# A helical minibinder on a putative pre-16S rRNA nuclease

The binder covered a surface of the putative pre-16S rRNA nuclease where a helix runs beside a short strand and its flanking loops. Nonpolar side chains lined the middle of this patch, and charged ones ringed it.

Target sequence: MSQSRVMGIDHGKKRVGLALSDPNCKHAFPLEAVAAKDRFKLLSRLQELVTEHGVGEVVVGLPLTMMGEVGPQAQKAQEFAERLRRKLGEGVSVELWDERLSSAQADRGRGAAVDSKDGTRDMMAAVVILQSFLDRKANR

Starting binder, 67 residues: QLSEAEKEFFRELSERFKKRVEDVPFTNRKDLENLIKIFRKIAKNFPEFRDYLEEIIKLLEKQLEKQ

The binder's first helix lay along the target's M124 and V128, its following loop met the target's H27, and its second helix crossed the target's F29 and P30 toward T120. All structures and binding effects here are computed estimates that only experiments could confirm. Each trial changed two binder residues in the running best, initially the starting design.

## The target's H27 loop and T120 helix

Trial 1 changed R to T at position 20 and I to Y at position 42, and was predicted to weaken binding. In the first helix, T20 hydrogen-bonded to the target's H27 but gave up arginine's salt bridge to the target's D135. In the second, Y42 reached the target's M124 as well as T120. The binder shifted, and its R16 took over the bridge while its E12 lost one to the target's R110. The new contacts apparently did not repay the rearrangement.

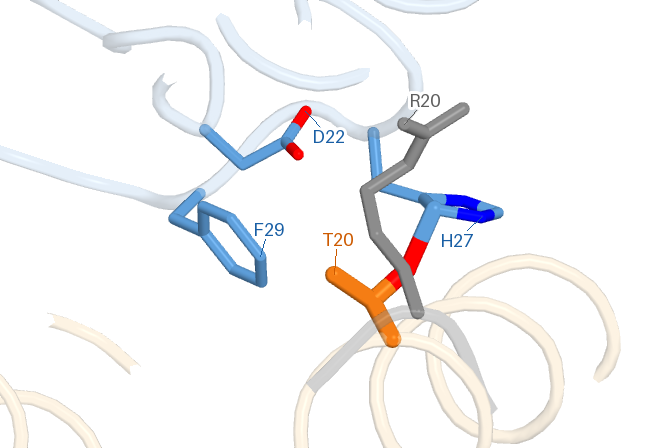
R to T at position 20 near the target's D22, H27 and F29, with the old binder laid onto the new pose (old side chain gray, new orange, target residues blue). Dashes in these pictures mark polar contacts in a single prediction; some don't hold up in repeat predictions, and the text doesn't count them.

In trial 2, P to E at position 25 and F to Y at position 26 were disfavored by the calculation. Both lay in the binder's loop, where P25 had grazed the target's H27 and F26 had rested against H27 and F29. The variant could not be placed reliably. Losing proline's rigidity may have loosened the loop.

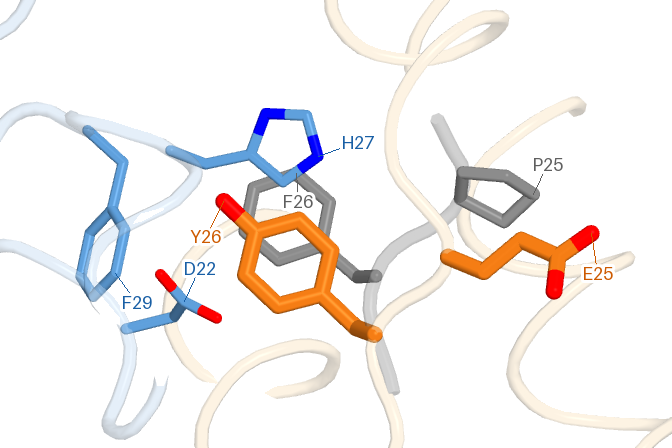
P to E at position 25 and F to Y at position 26, laid onto the earlier pose by the target's D22, H27 and F29.

Trial 3 paired F to E at position 17 with F to Y at position 46, and predicted binding was greatly reduced. The binder's F17 had brushed the target's A28 from the first helix, while its loop residue F46 had leaned on the target's K117 and T120. No dependable pose emerged. A charge replacing a ring so near the nonpolar center could have been costly.

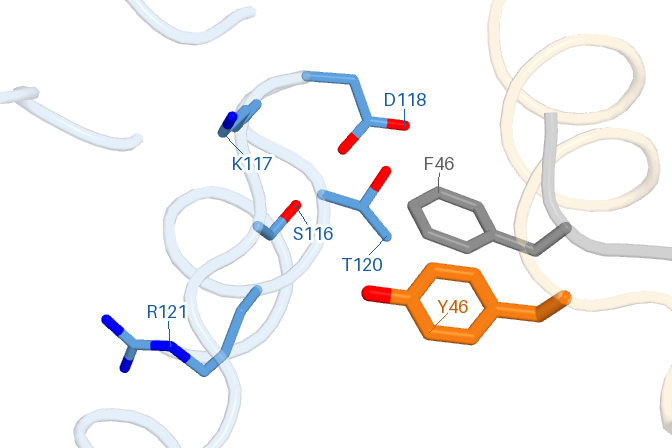
F to Y at position 46 beside the target's K117, D118 and T120.

With E to D at position 6 and L to A at position 35, trial 4 was less likely to bind, by the model. Its placement was uncertain, but both side chains had shortened. Aspartate might not span the binder's salt bridge to the target's R121, and alanine would cover less of the target's F29 and P30.

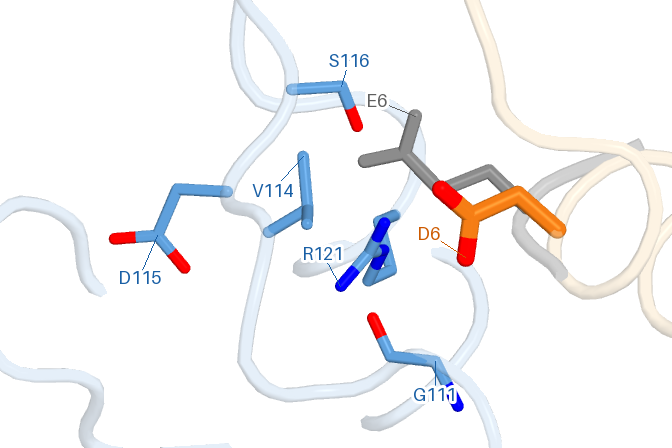
E to D at position 6, laid onto the earlier pose near the target's V114 and R121.

## The rim around the target's D118

Trial 5, V to H at position 21 with N to K at position 45, was strongly disfavored by the calculation. The binder's V21 had skimmed the target's H27, and its N45, late in the second helix, had hydrogen-bonded to the target's D118. Lysine might have paired with that acid, but no trustworthy pose supported the idea.

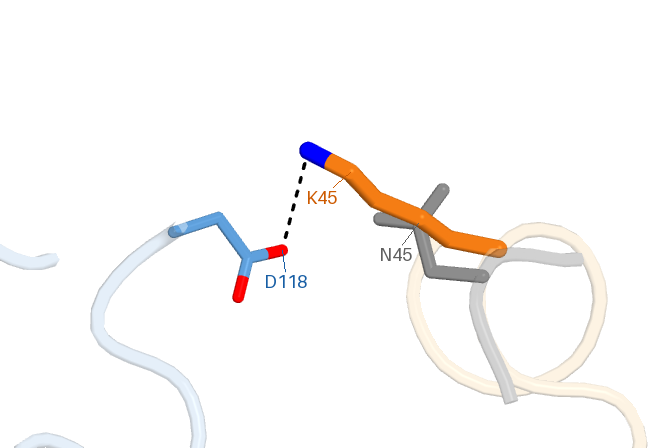
N to K at position 45 beside the target's D118.

Trial 6 changed V to N at position 21 and N to L at position 45. Predicted binding was again sharply reduced, and the pose was unresolved. Leucine's side chain could not hydrogen-bond to the target's D118. However, both this trial and the last put a polar residue in place of the binder's V21, so the cause could have lain there.

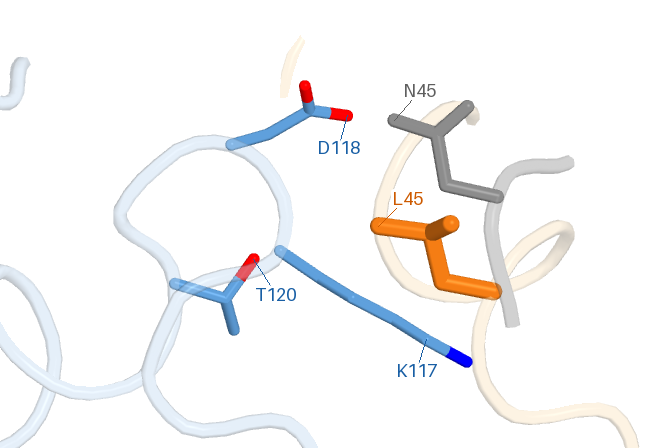
N to L at position 45 near the target's K117, D118 and T120.

In trial 7, F to H at position 17 and F to I at position 46 were predicted to weaken binding. Histidine kept a ring near the target's A28 but made it more polar, while isoleucine removed the ring beside the target's K117 and T120. Without a credible pose, the contacts offered no explanation.

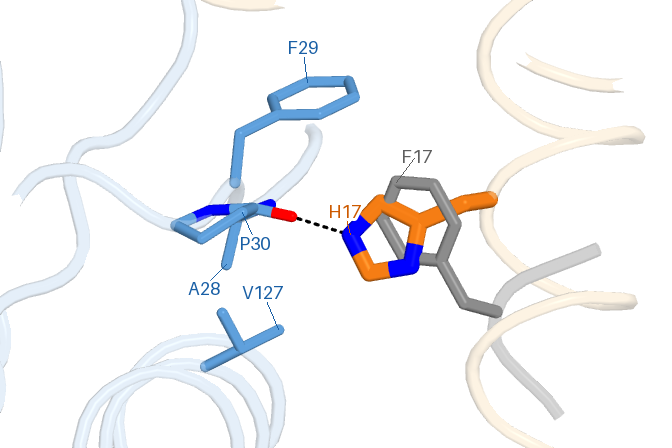
F to H at position 17 among the target's A28, F29, P30 and V127.

## The target helix around T120 and R121

The calculation disfavored trial 8, R to T at position 16 with I to T at position 42. The binder's R16 had only grazed the target's S103, whereas its I42 had sat against the target's T120. Neither threonine kept steady contact, suggesting that position 42 needed more nonpolar bulk.

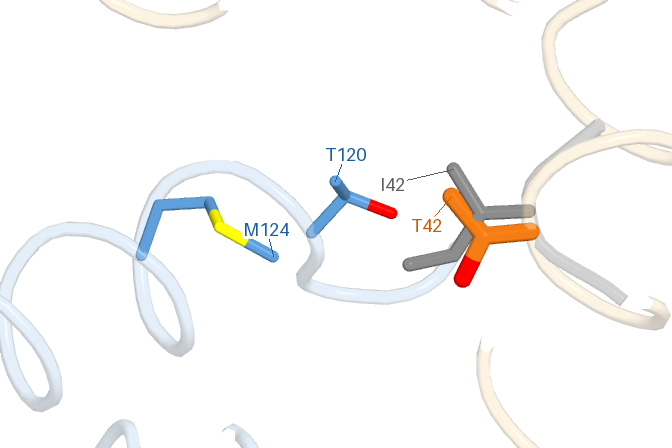
I to T at position 42 near the target's T120 and M124.

Trial 9 brought E to K at position 6 and F to N at position 26, and predicted binding was reduced. The model found no convincing placement. Lysine would put a like charge near the target's R121, and asparagine would remove the aromatic cover over the target's H27 and F29. Either could have hurt.

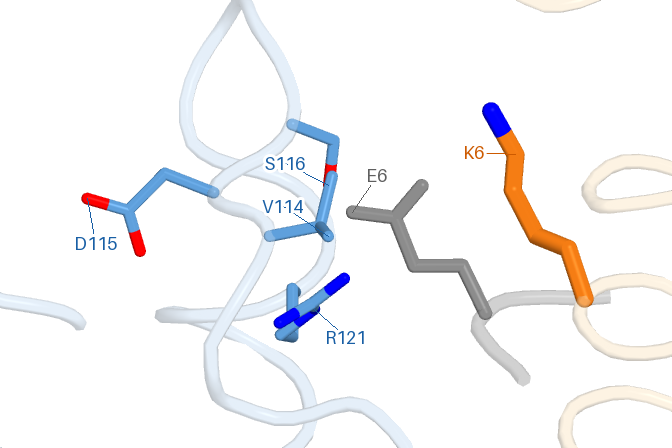
E to K at position 6, laid onto the earlier pose near the target's D115 and R121.

Trial 10 combined D to E at position 23 with F to V at position 46, and was predicted to strengthen binding. Neither acid at binder position 23 touched the target steadily. V46 only brushed the target's D118 and T120, while the binder's N45 settled closer against D118. A smaller neighbor may have made room, though the contacts did not clearly explain the gain. Both changes were carried forward in the new running best.

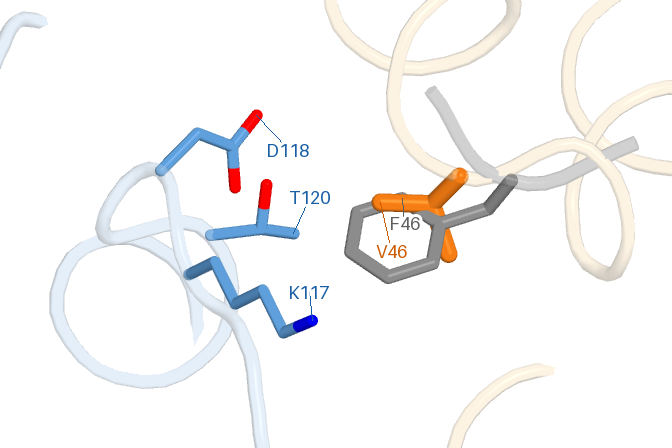
F to V at position 46 beside the target's K117, D118 and T120.

F to Y at position 10 and N to D at position 45 made trial 11 less likely to bind, by the model. The binder's Y10 kept the contact with the target's M124 and added T120. Its D45, however, replaced a hydrogen bond to the target's D118 with a like charge close by. That repulsion was the more plausible cost.

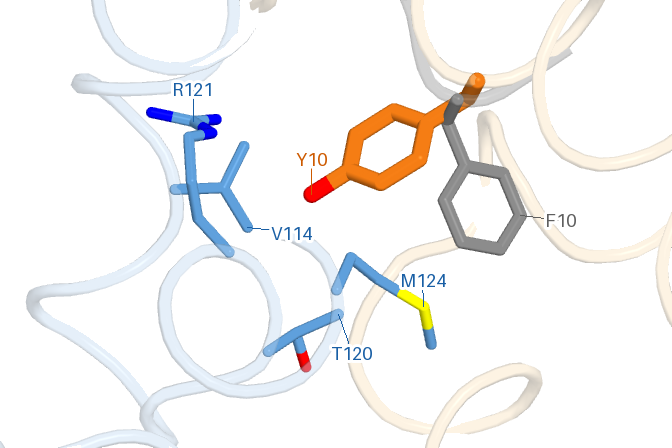
F to Y at position 10 among the target's V114, T120, R121 and M124.

## The target strand around F29

Trial 12 changed R to Q at position 16 and F to V at position 17, and was predicted to weaken binding considerably. Binder position 16 was out of steady contact before and after. V17 lost the ring's light touch on the target's A28 and F29, and the binder's F26 and D31 slipped off the target's H27 and F29, respectively. The ring may have braced its surroundings.

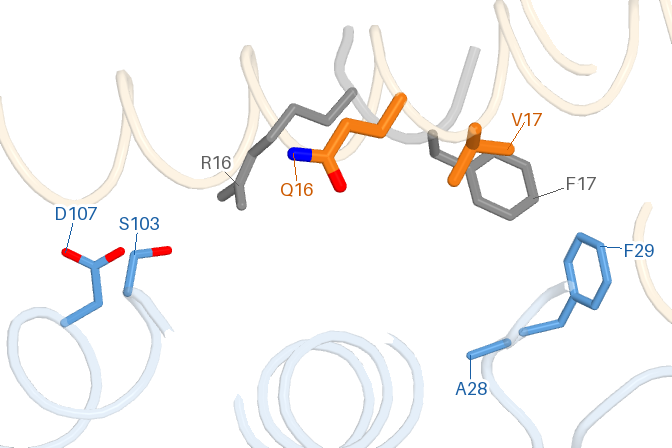
R to Q at position 16 and F to V at position 17, with the target's A28, F29, S103 and D107.

In trial 13, D to S at position 31 and F to M at position 49 were heavily disfavored by the calculation. No reliable pose remained. Serine lacked the charge for the binder's salt bridge to the target's R5, and methionine replaced a third-helix ring that had rested on the target's T120. Both ends of the interface may have suffered.

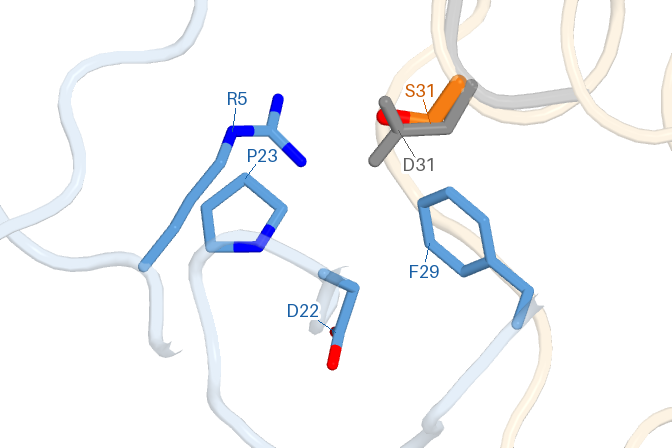
D to S at position 31, laid onto the earlier pose near the target's R5, P23 and F29.

Predicted binding was much reduced in trial 14, L to Q at position 13 with L to F at position 35. The binder's Q13 kept the target's V128 but lost M124, and its F35 kept the target's F29 but lost P30. Despite new contacts elsewhere, a polar amide and a rigid ring seemed to fit these nonpolar sites less well than leucine.

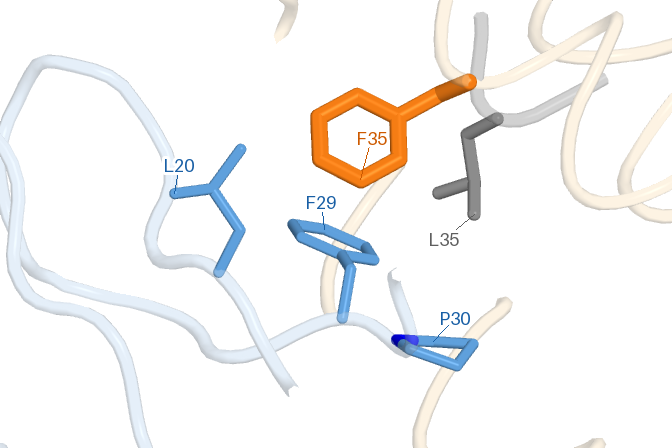
L to F at position 35 beside the target's L20, F29 and P30.

Trial 15, V to S at position 24 with F to D at position 26, was far less likely to bind, by the model, and its pose was indeterminate. The binder's V24 had touched the target's K26 and made a backbone hydrogen bond to H27. Its F26 had covered the target's D22, H27 and F29, so aspartate would both remove that cover and bring two acids together.

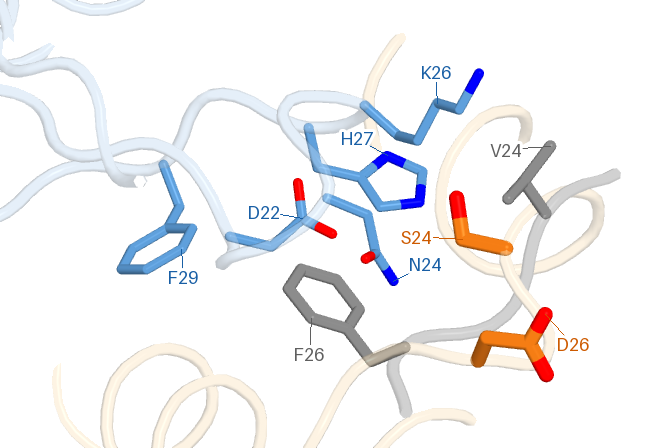
V to S at position 24 and F to D at position 26, laid onto the earlier pose by the target's D22, K26, H27 and F29.

## The nonpolar surface from the target's P30 to V128

Trial 16 changed R to E at position 16 and I to L at position 38, and predicted binding was greatly improved. In the running best, I38 had touched the target's P30, whereas L38 also reached L31 and M123. Leucine branches farther from the backbone, which may have helped it bridge strand and helix. The binder's F9 and F17 also settled against the target's M124 and F29, respectively. E16 made no steady contact, but an indirect contribution could not be excluded. Both changes entered the running best.

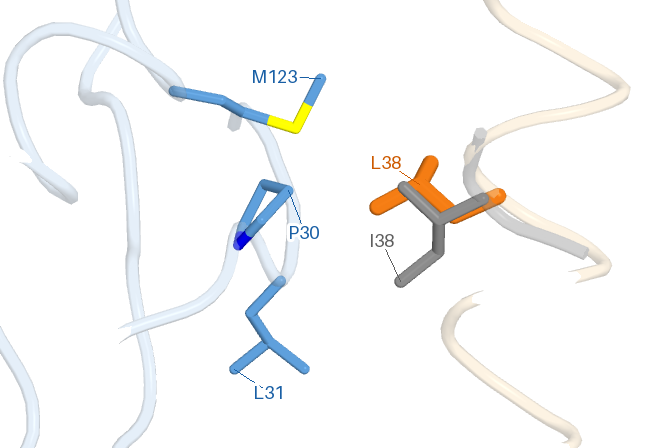
I to L at position 38 against the target's P30, L31 and M123.

Trial 17, F to Q at position 17 with L to V at position 38, was disfavored by the calculation. The binder's Q17 traded contact with the target's F29 for a hydrogen bond to the A28 backbone, and its shorter V38 no longer reached the target's M123. The binder moved, losing salt bridges to the target's R121 and D135. Reduced nonpolar contact probably unseated it.

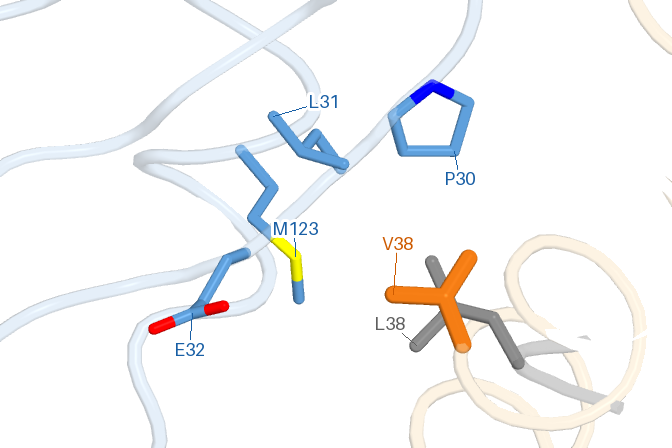
L to V at position 38 near the target's P30, L31 and M123.

In trial 18, L to Q at position 13 and F to Q at position 17 were predicted to weaken binding substantially. The binder's Q13 left the target's M124 and V128, while its Q17 hydrogen-bonded to the target's A28 backbone and Q131. The pose shifted, breaking the salt bridge to the target's R5. Hydrogen bonds were apparently a poor substitute for buried hydrocarbon.

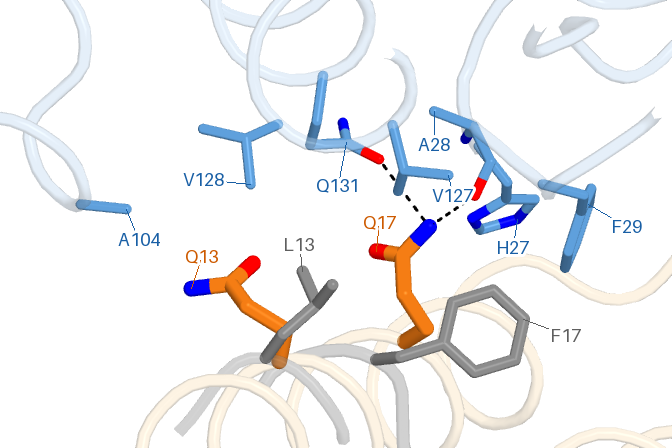
L to Q at position 13 and F to Q at position 17, with the target's A28, F29, V128 and Q131.

Trial 19 joined L to Q at position 13 with I to M at position 42, and predicted binding was reduced. The binder's M42 met the target's T120, as isoleucine had. Its Q13 kept the target's V128 and hydrogen-bonded to S103, but lost M124. Every variant with this glutamine had lost that contact and fared worse, implicating the change, although it was never tested alone.

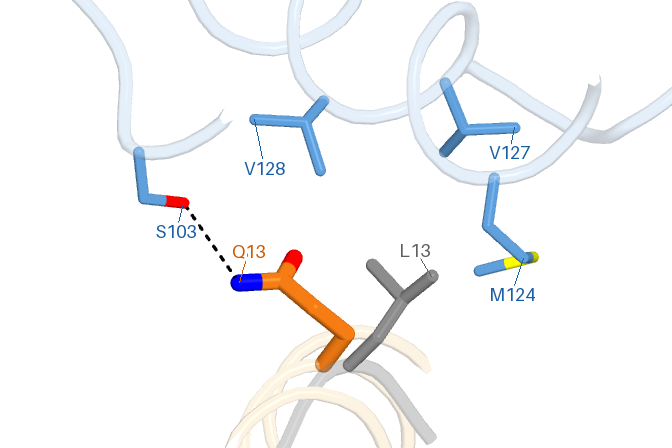
L to Q at position 13 among the target's S103, M124, V127 and V128.

## The whole interface

The best design came from trial 16 and carried E16, E23, L38 and V46. It had a confidently modelled interface and was predicted to bind far better than the start.

Final binder: QLSEAEKEFFRELSEEFKKRVEEVPFTNRKDLENLIKLFRKIAKNVPEFRDYLEEIIKLLEKQLEKQ

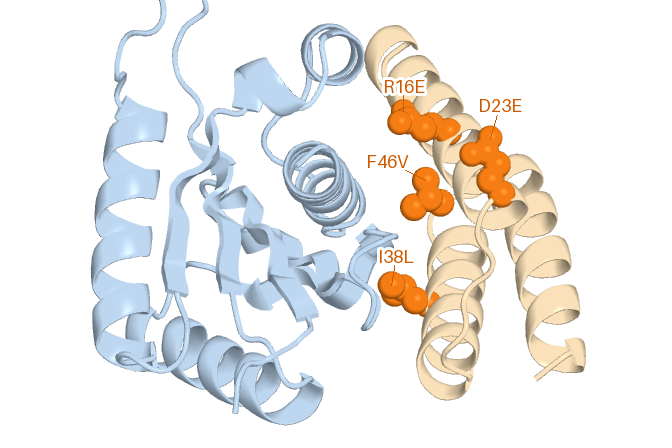
The final complex, with the target pale blue, the binder pale orange and side chains that differ from the start as orange spheres.

Because changes came in pairs, preferences at single positions remained inferences. The predictions favored a nonpolar center, with the binder's F9, F10 and L13 over the target's M124 and V128, and its F17, F26 and L35 around the target's F29. Leucine at binder position 38 spanned the target's P30, L31 and M123, while the binder's I42 and F49 covered the target's T120. A small valine sufficed at binder position 46.

At the rim, the predictions favored complementary charges: the binder's E6 with the target's R121, its R20 with the target's D135, and its D31 with the target's R5. The binder's V24 added a backbone hydrogen bond to the target's H27. The calculations argued against polar replacements at binder positions 13, 17 and 26, against shortening side chains at 35 and 38, and against an acid facing the target's D118.